# Nanobody substitutions at a helical site of a bacterial dehydrogenase

The target was a segment of a bacterial short-chain dehydrogenase/reductase (SDR). Its binding site comprised two helices and the neighboring loops and strand.

Target sequence: MTANTQTQKQSSDTKLLENRVALVTGASRGIGAATAKLLASHGAAVGVNYYSSESAAQEVVDEITTNGGKAIAKT

Starting nanobody (VHH, 123 residues): QVQLVESGGGLVQAGGSLRLSCAASESTFSFDGFGWFRQAPGPEREFVATIIQKTGRTYYRNSVKGRFTISRDNAKNTVYLQMNNMKPEDTAVYYCAAMGILLGAGASVKVYWGQGTQVTVSS

The two are predicted to dock like this:
């Protein structure tokens, strides 16, 4: 699973995805959770999409926001 | 062609420790992050830990916080998972992953996987 953004920037620092928004499907667990954290750590605002576990998605969101990133849980 | 080779798996008693290594065929600076994942019978591959290459920031699954530590040695192109105070529920095949952000028409994340190493925790 991967996320897509609509704005392109060279990957030279942690602001690569600043001002971009990404929706990551299946992001409450597995590679999706890791992908969400990676994108948020590079400046993206991340929608953490979940199928059945809001609490797992909220854990991902909380970890992102505790580290200064931007995220919300979303179905 | 990126190759990741995990090692360090095996059998350990509950409460014991293991250290996994993941040797990358390319410089760790070629990637934006690394992670460890695990798969027990049935469930899909679950997130364990990740490290952001540029900053060294780490993230952990809640059930392993305080017991597991991800780290990297950039000189050796190797990522580690130190697993302490292991529990039977940690039994799984452990996979190393390398992740890169690709910029083209949009941004995407490319994931490269290792072949896995078995970890078994006996009670």
């Amino acid at each position: 699973m991967t996320a897509n953004t609509q704005t392109q920037k060279q990957s030279s620092d942690t602001k690569l995805l600043e001002n971009r928004v990404a929706l990551v499907t299946g992001a409450s667990r597995g590679i999706g959770a890791a992908t969400a954290k990676l994108l948020a750590s590079h400046g993206a605002a991340v929608g953490v999409n979940y199928y059945s576990s809001e609490s797992a998605a909220q854990e991902v969101v909380d970890e992102i926001t505790t580290n200064g990133g931007k995220a919300i849980a979303k179905t | 062609q990126v190759q990741l080779v995990e090692s360090g798996g095996g059998l350990v008693q509950a409460g014991g420790s293991l250290r996994l290594s993941c040797a990358a065929s390319e410089s760790t600076f070629s990637f934006d992050g690394f992670g460890w994942f695990r798969q027990a019978p049935g469930p899909e591959r679950e997130f364990v830990a990740t490290i952001i290459q540029k900053t060294g920031r780490t993230y952990y699954r809640n059930s392993v916080k305080g017991r597991f530590t991800i780290s990297r040695d950039n000189a050796k192109n190797t990522v580690y998972l130190q697993m302490n105070n292991m529990k039977p529920e940690d039994t799984a095949v452990y996979y190393c992953a390398a992740m890169g952000i690709l910029l083209g028409a949009g941004a995407s994340v490319k994931v490269y996987w290792g072949q896995g190493t078995q970890v078994t925790v006996s009670s």

All structures and outcomes were computed, so experiments might show different effects. Numbering ran sequentially along each chain, not by an antibody scheme, and every substitution was in the binder.

Initially, the binder's CDR3 lay against target L16, L17 and the helix bearing L38, L39 and H42. CDR2 reached from that helix to target E63 and N67, while the framework met target R29, G30, I31 and A34.

## CDR2 and the leucine patch

With K54D and Y59R, predicted affinity fell far below that of the starting design. Binder K54 had touched target D13, and Y59 had rested on target K37, E63 and N67. The variant could not be placed reliably, perhaps because it brought like charges toward both target D13 and K37.

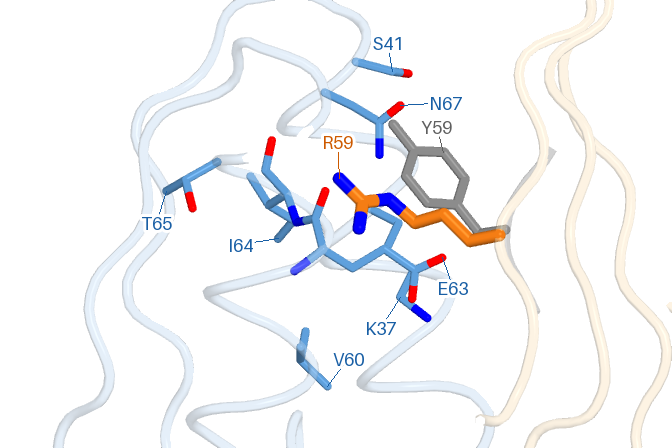
Y59R is overlaid on the earlier pose near target K37, E63 and N67, with the old side chain gray, the new one orange and target residues blue. The close-ups each come from a single predicted structure, whose polar contacts are dashed; the text follows the consensus of the predictions, so the two can differ.

G106T with A107H came out behind in the prediction. Binder G106 had no lasting contact, whereas A107 had touched target L17. No dependable pose emerged, although a polar histidine may have been a poor partner for that leucine.

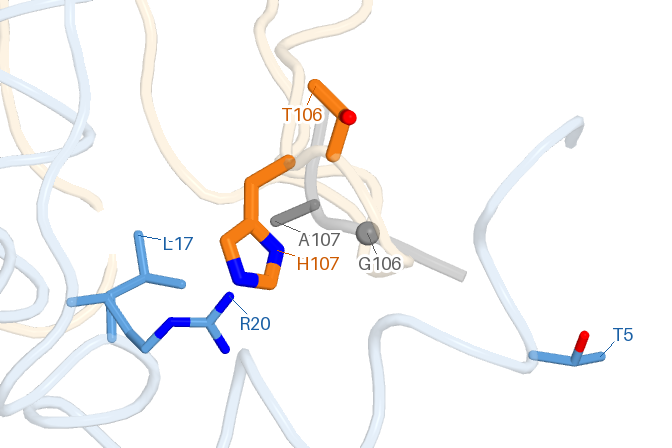
A107H and G106T are shown with target T5, L17 and R20.

The variant carrying I52V and I101V scored far below the start. Binder I52 had met target L38 and S41, and I101 had nestled among target L16, L17, L38, L39 and H42. Each valine removed just one carbon, yet the binding mode became uncertain, suggesting that at least one position needed isoleucine's reach.

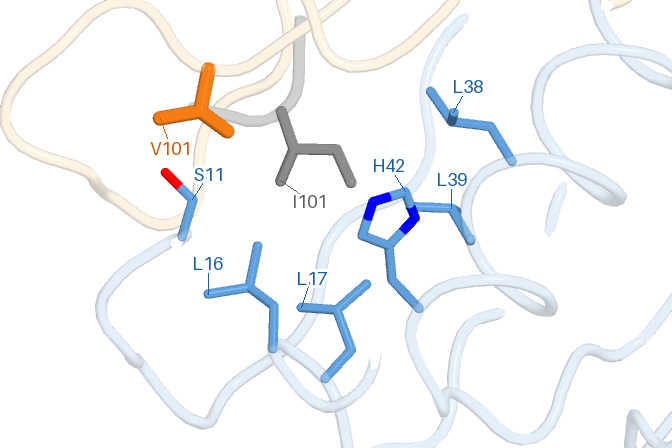
I101V is overlaid on the earlier pose among target L16, L17, L38, L39 and H42.

L103Y and A107Y together were predicted to be very harmful. The original side chains had touched target L16 and L17, respectively. Two bulky rings with polar tips may have fitted these leucines poorly, but there was no reliable complex to confirm it.

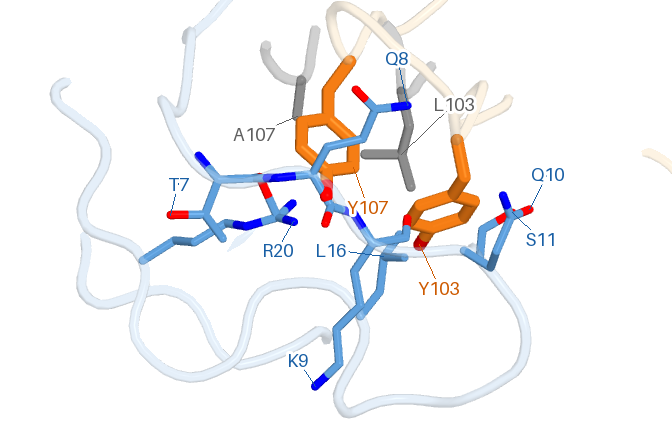
A107Y and L103Y appear on the earlier pose near target L16 and R20.

Predicted affinity fell steeply with D32L and G104D. Binder D32, in CDR1, had lain against target L38, while G104 had no steady partner. Leucine might seem a natural match for target L38, but the variant's placement was unresolved, and the contacts did not explain the loss.

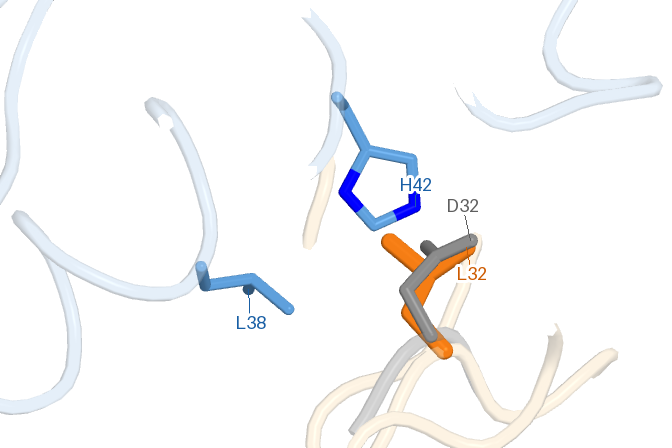
D32L is overlaid on the earlier pose beside target L38 and H42.

## The CDR3 tip and the helix contacts

G104S with A105S was predicted to be harmless, scoring about level with the start, and was not kept. Neither position held a stable contact before or after, consistent with small polar groups facing solvent.

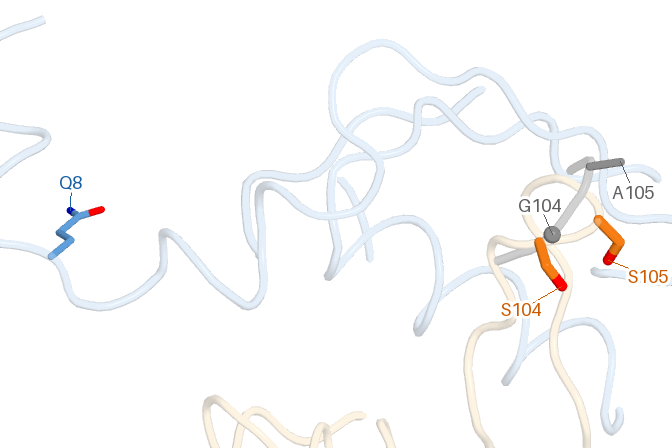
A105S and G104S are shown with target Q8.

R57K and V109P came out far behind in the prediction. Binder R57 had hydrogen-bonded to target N67, and V109 had pressed against target T35, L38 and L39. The variant lacked a trustworthy pose; lysine may have missed the hydrogen bond, or proline may have distorted CDR3.

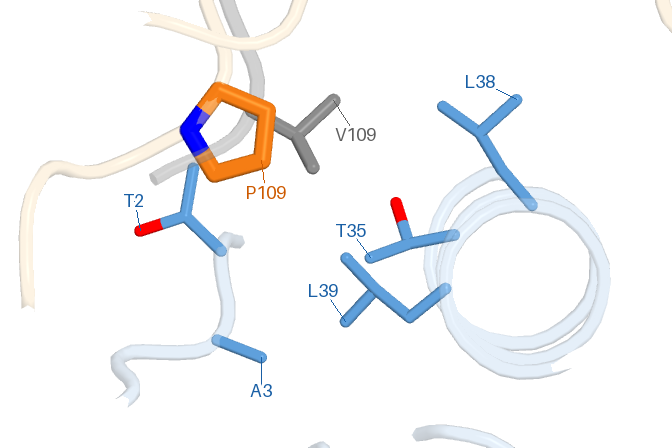
V109P appears on the earlier pose with target T35, L38 and L39.

G104K with G106D left predicted affinity about unchanged and was not carried forward. Like the glycines they replaced, neither residue engaged the target steadily, which probably explained why charges were tolerated here.

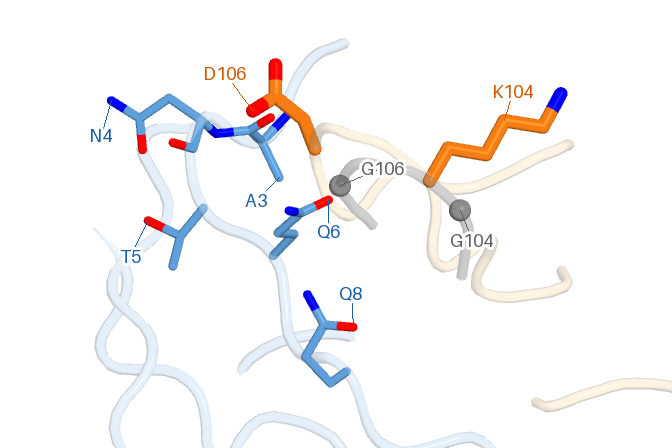
G106D and G104K are shown near target A3, N4, T5, Q6 and Q8.

Combining D32H with Y59K gave a variant that scored far below the start. Binder D32 had contacted target L38, and Y59 had spanned target K37, E63 and N67. The new contacts could not be established, but a flexible lysine plausibly lacked the broad packing surface of the ring.

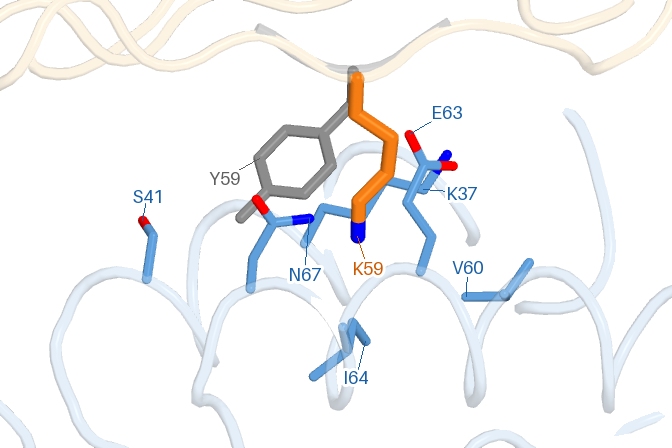
Y59K is overlaid on the earlier pose near target K37, E63 and N67.

Y59R, now paired with L103M, was predicted to be harmful. The pair replaced the ring between the target helices and the leucine against target L16, and yielded no convincing pose. Every variant lacking binder Y59 thus fell behind, pointing to a role for tyrosine without isolating it.

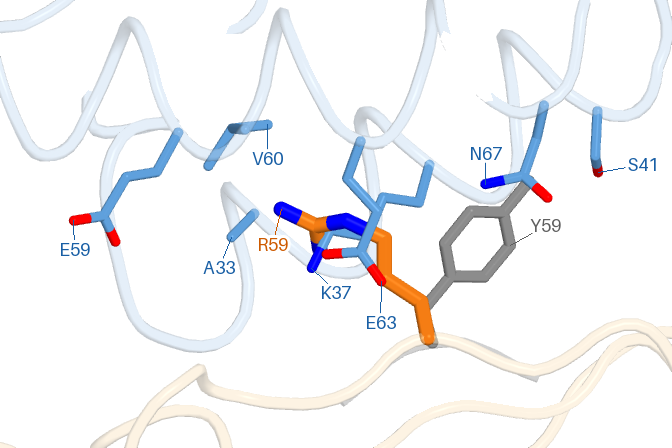
Y59R appears on the earlier pose with target K37, S41, E63 and N67.

A105V and S108K scored about the same as the start and were set aside. Binder V105 only grazed target R20, where alanine had made no steady contact, and position 108 remained unengaged. The interface therefore gained little.

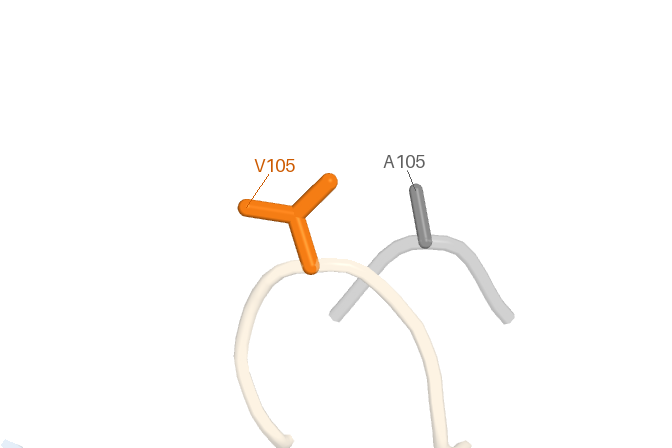
A105V is shown with the old binder overlaid on the new pose and no target residue close enough to draw.

With L103P and V109A, predicted affinity fell sharply. Binder L103 had covered target L16, and V109 had met target T35, L38 and L39. Both substitutions reduced nonpolar bulk, and proline also constrained the backbone, either of which might explain why no reliable complex was found.

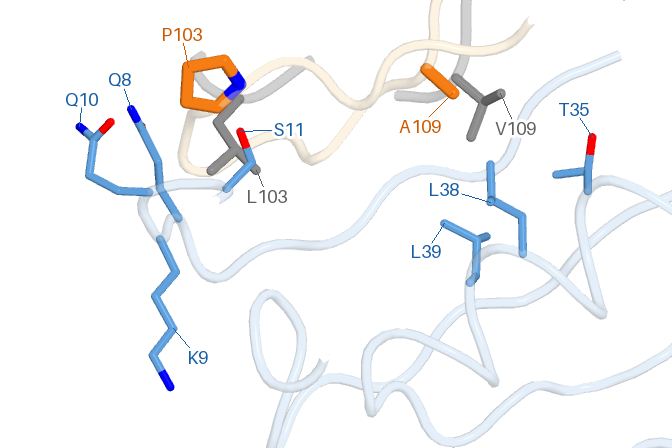
V109A and L103P are overlaid on the earlier pose near target S11, T35, L38 and L39.

## The target's N-terminal loop and strand

K54A with A107L came out ahead in the prediction and became the best design so far. Binder L107 kept the contact with target L17 and also reached target R20. Binder A54 gave up target D13, and framework F47 lost target K37. Added packing by leucine was a plausible cause, although the two substitutions were not separated.

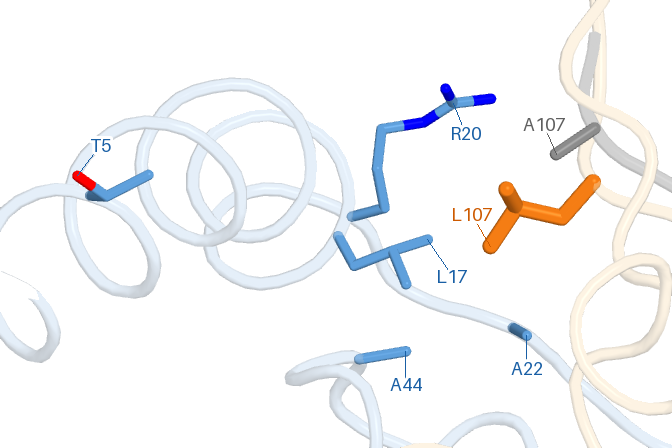
A107L is shown with target L17, R20 and A22.

On this new background, I101E and G104F were predicted to be strongly harmful. Binder I101 had sat among target L17, L38, L39 and H42, while G104 had merely brushed target R20. The pose became uncertain, possibly reflecting the cost of burying a carboxylate among leucines.

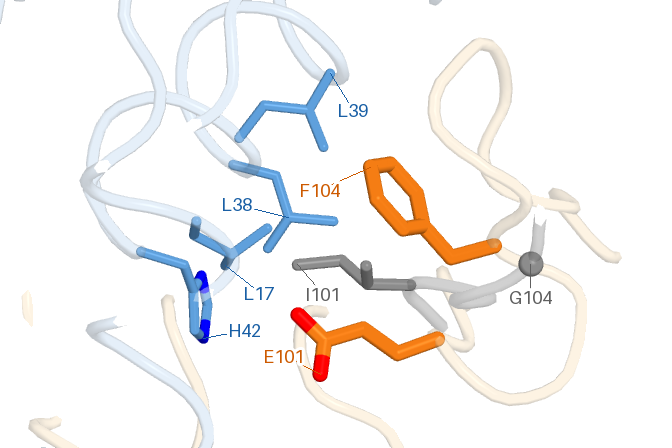
I101E and G104F appear on the earlier pose with target L17, L38, L39 and H42.

Predicted affinity rose with T55N and G100K, and both were carried forward. Binder N55 settled against target T14, whereas threonine had had no regular partner. Position 100 made no steady contact in either form, but neighboring binder M99 gained one with target L38, so a shift in CDR3 may also have contributed.

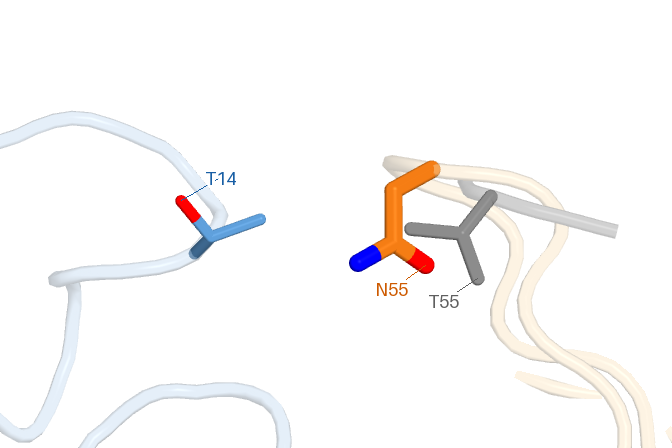
T55N is shown beside target T14.

F31Y with L107S scored far below the best design so far. Serine lost the leucine's contact with target L17, and binder M99 no longer met target L38. Binder position 31 stayed off the interface, making lost nonpolar packing the more direct explanation, though an indirect effect of tyrosine remained possible.

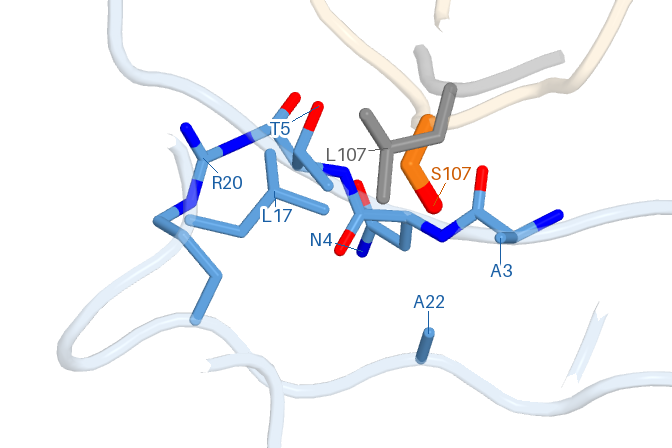
L107S is shown with target L17, R20 and A22.

## The nonpolar center and its rim

I101T and L107I came out far behind in the prediction. Binder I101 had contacted target L16, L17, L38, L39 and H42, and L107 had touched target L17. The variant had no well-defined placement. Threonine was probably too small and polar for this cluster, although altered branching at binder position 107 could also have mattered.

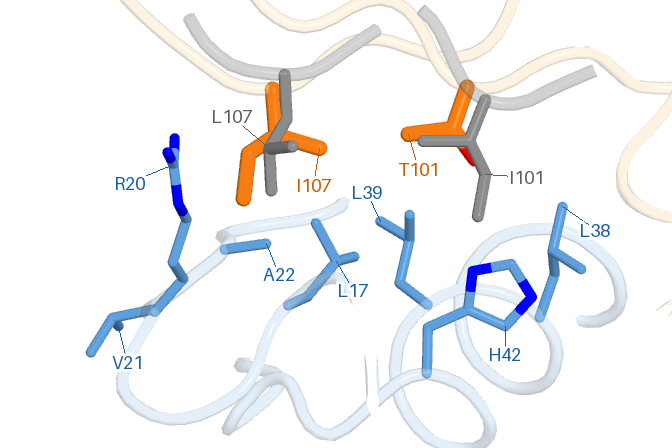
I101T and L107I are shown among target L17, R20, L38, L39 and H42.

With L103F and L107M, predicted affinity fell. Binder F103 retained target L16 and added L17, while M107 retained target L17 and added A22. These broader contacts did not account for the decline; touching more residues was no guarantee of a better fit.

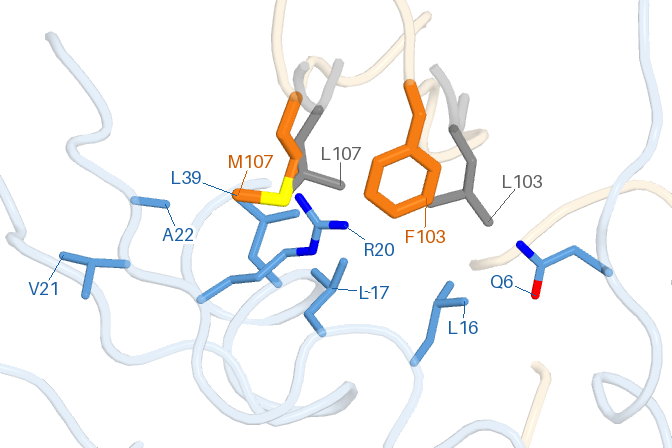
L107M and L103F are shown with target L16, L17, A22 and L39.

F31L together with R57L was predicted to be helpful, and both were kept. Binder L57 still lay against target N67 but lacked arginine's hydrogen bond, and binder Y59 lost a hydrogen bond it had been making to target S41. Binder position 31 again had no stable contact. The contacts left the gain unexplained, but suggested that neither hydrogen bond was essential.

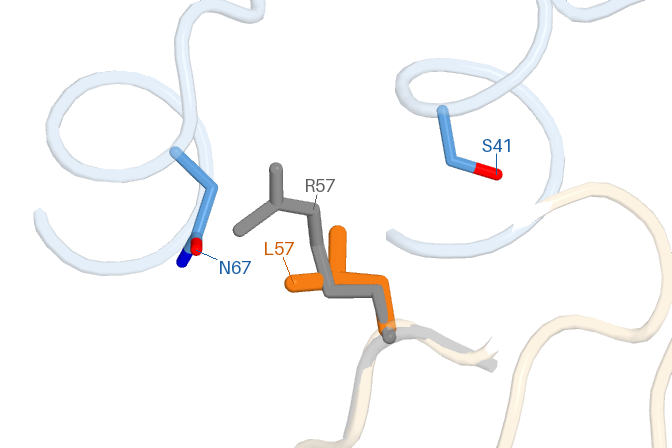
R57L is shown near target S41 and N67.

## The whole interface

The best design overall carried F31L, K54A, T55N, R57L, G100K and A107L, and it scored far above the start in the prediction.

Final sequence: QVQLVESGGGLVQAGGSLRLSCAASESTFSLDGFGWFRQAPGPEREFVATIIQANGLTYYRNSVKGRFTISRDNAKNTVYLQMNNMKPEDTAVYYCAAMKILLGAGLSVKVYWGQGTQVTVSS

Its interface was modelled with moderate confidence. Binder A54 and N55 met target S12 and T14, respectively, while binder M99 lay on target A34 and L38, and binder L107 on target L17 and L39.

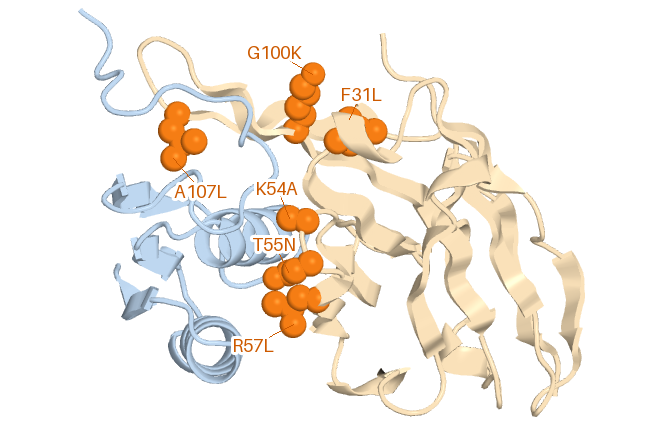
The final complex is shown with the target pale blue, the binder pale orange and side chains that differ from the start as orange spheres.

Because substitutions came in pairs, preferences at single positions remained inferences. The predictions favored an aliphatic CDR3 surface over target L16, L17, L38 and L39: isoleucine at binder position 101, leucines at 103 and 107, and valine at 109. In CDR2 they favored I52 and an aromatic Y59 between the helices, with uncharged A54, N55 and L57 at the rim. Binder D32 was best retained beside target L38. The framework contacts persisted but were not tested: binder F37, F47 and W113 covered the patch formed by target G30, I31 and A34, and binder E44 formed a salt bridge with target R29.

Binder positions 104 to 106 and 108 accepted several polar or charged residues without predicted benefit. The predictions disfavored variants with a shorter or polar side chain at 101, a positive charge at 59, proline or alanine at 109, serine at 107, or aromatic rings at 103 or 107.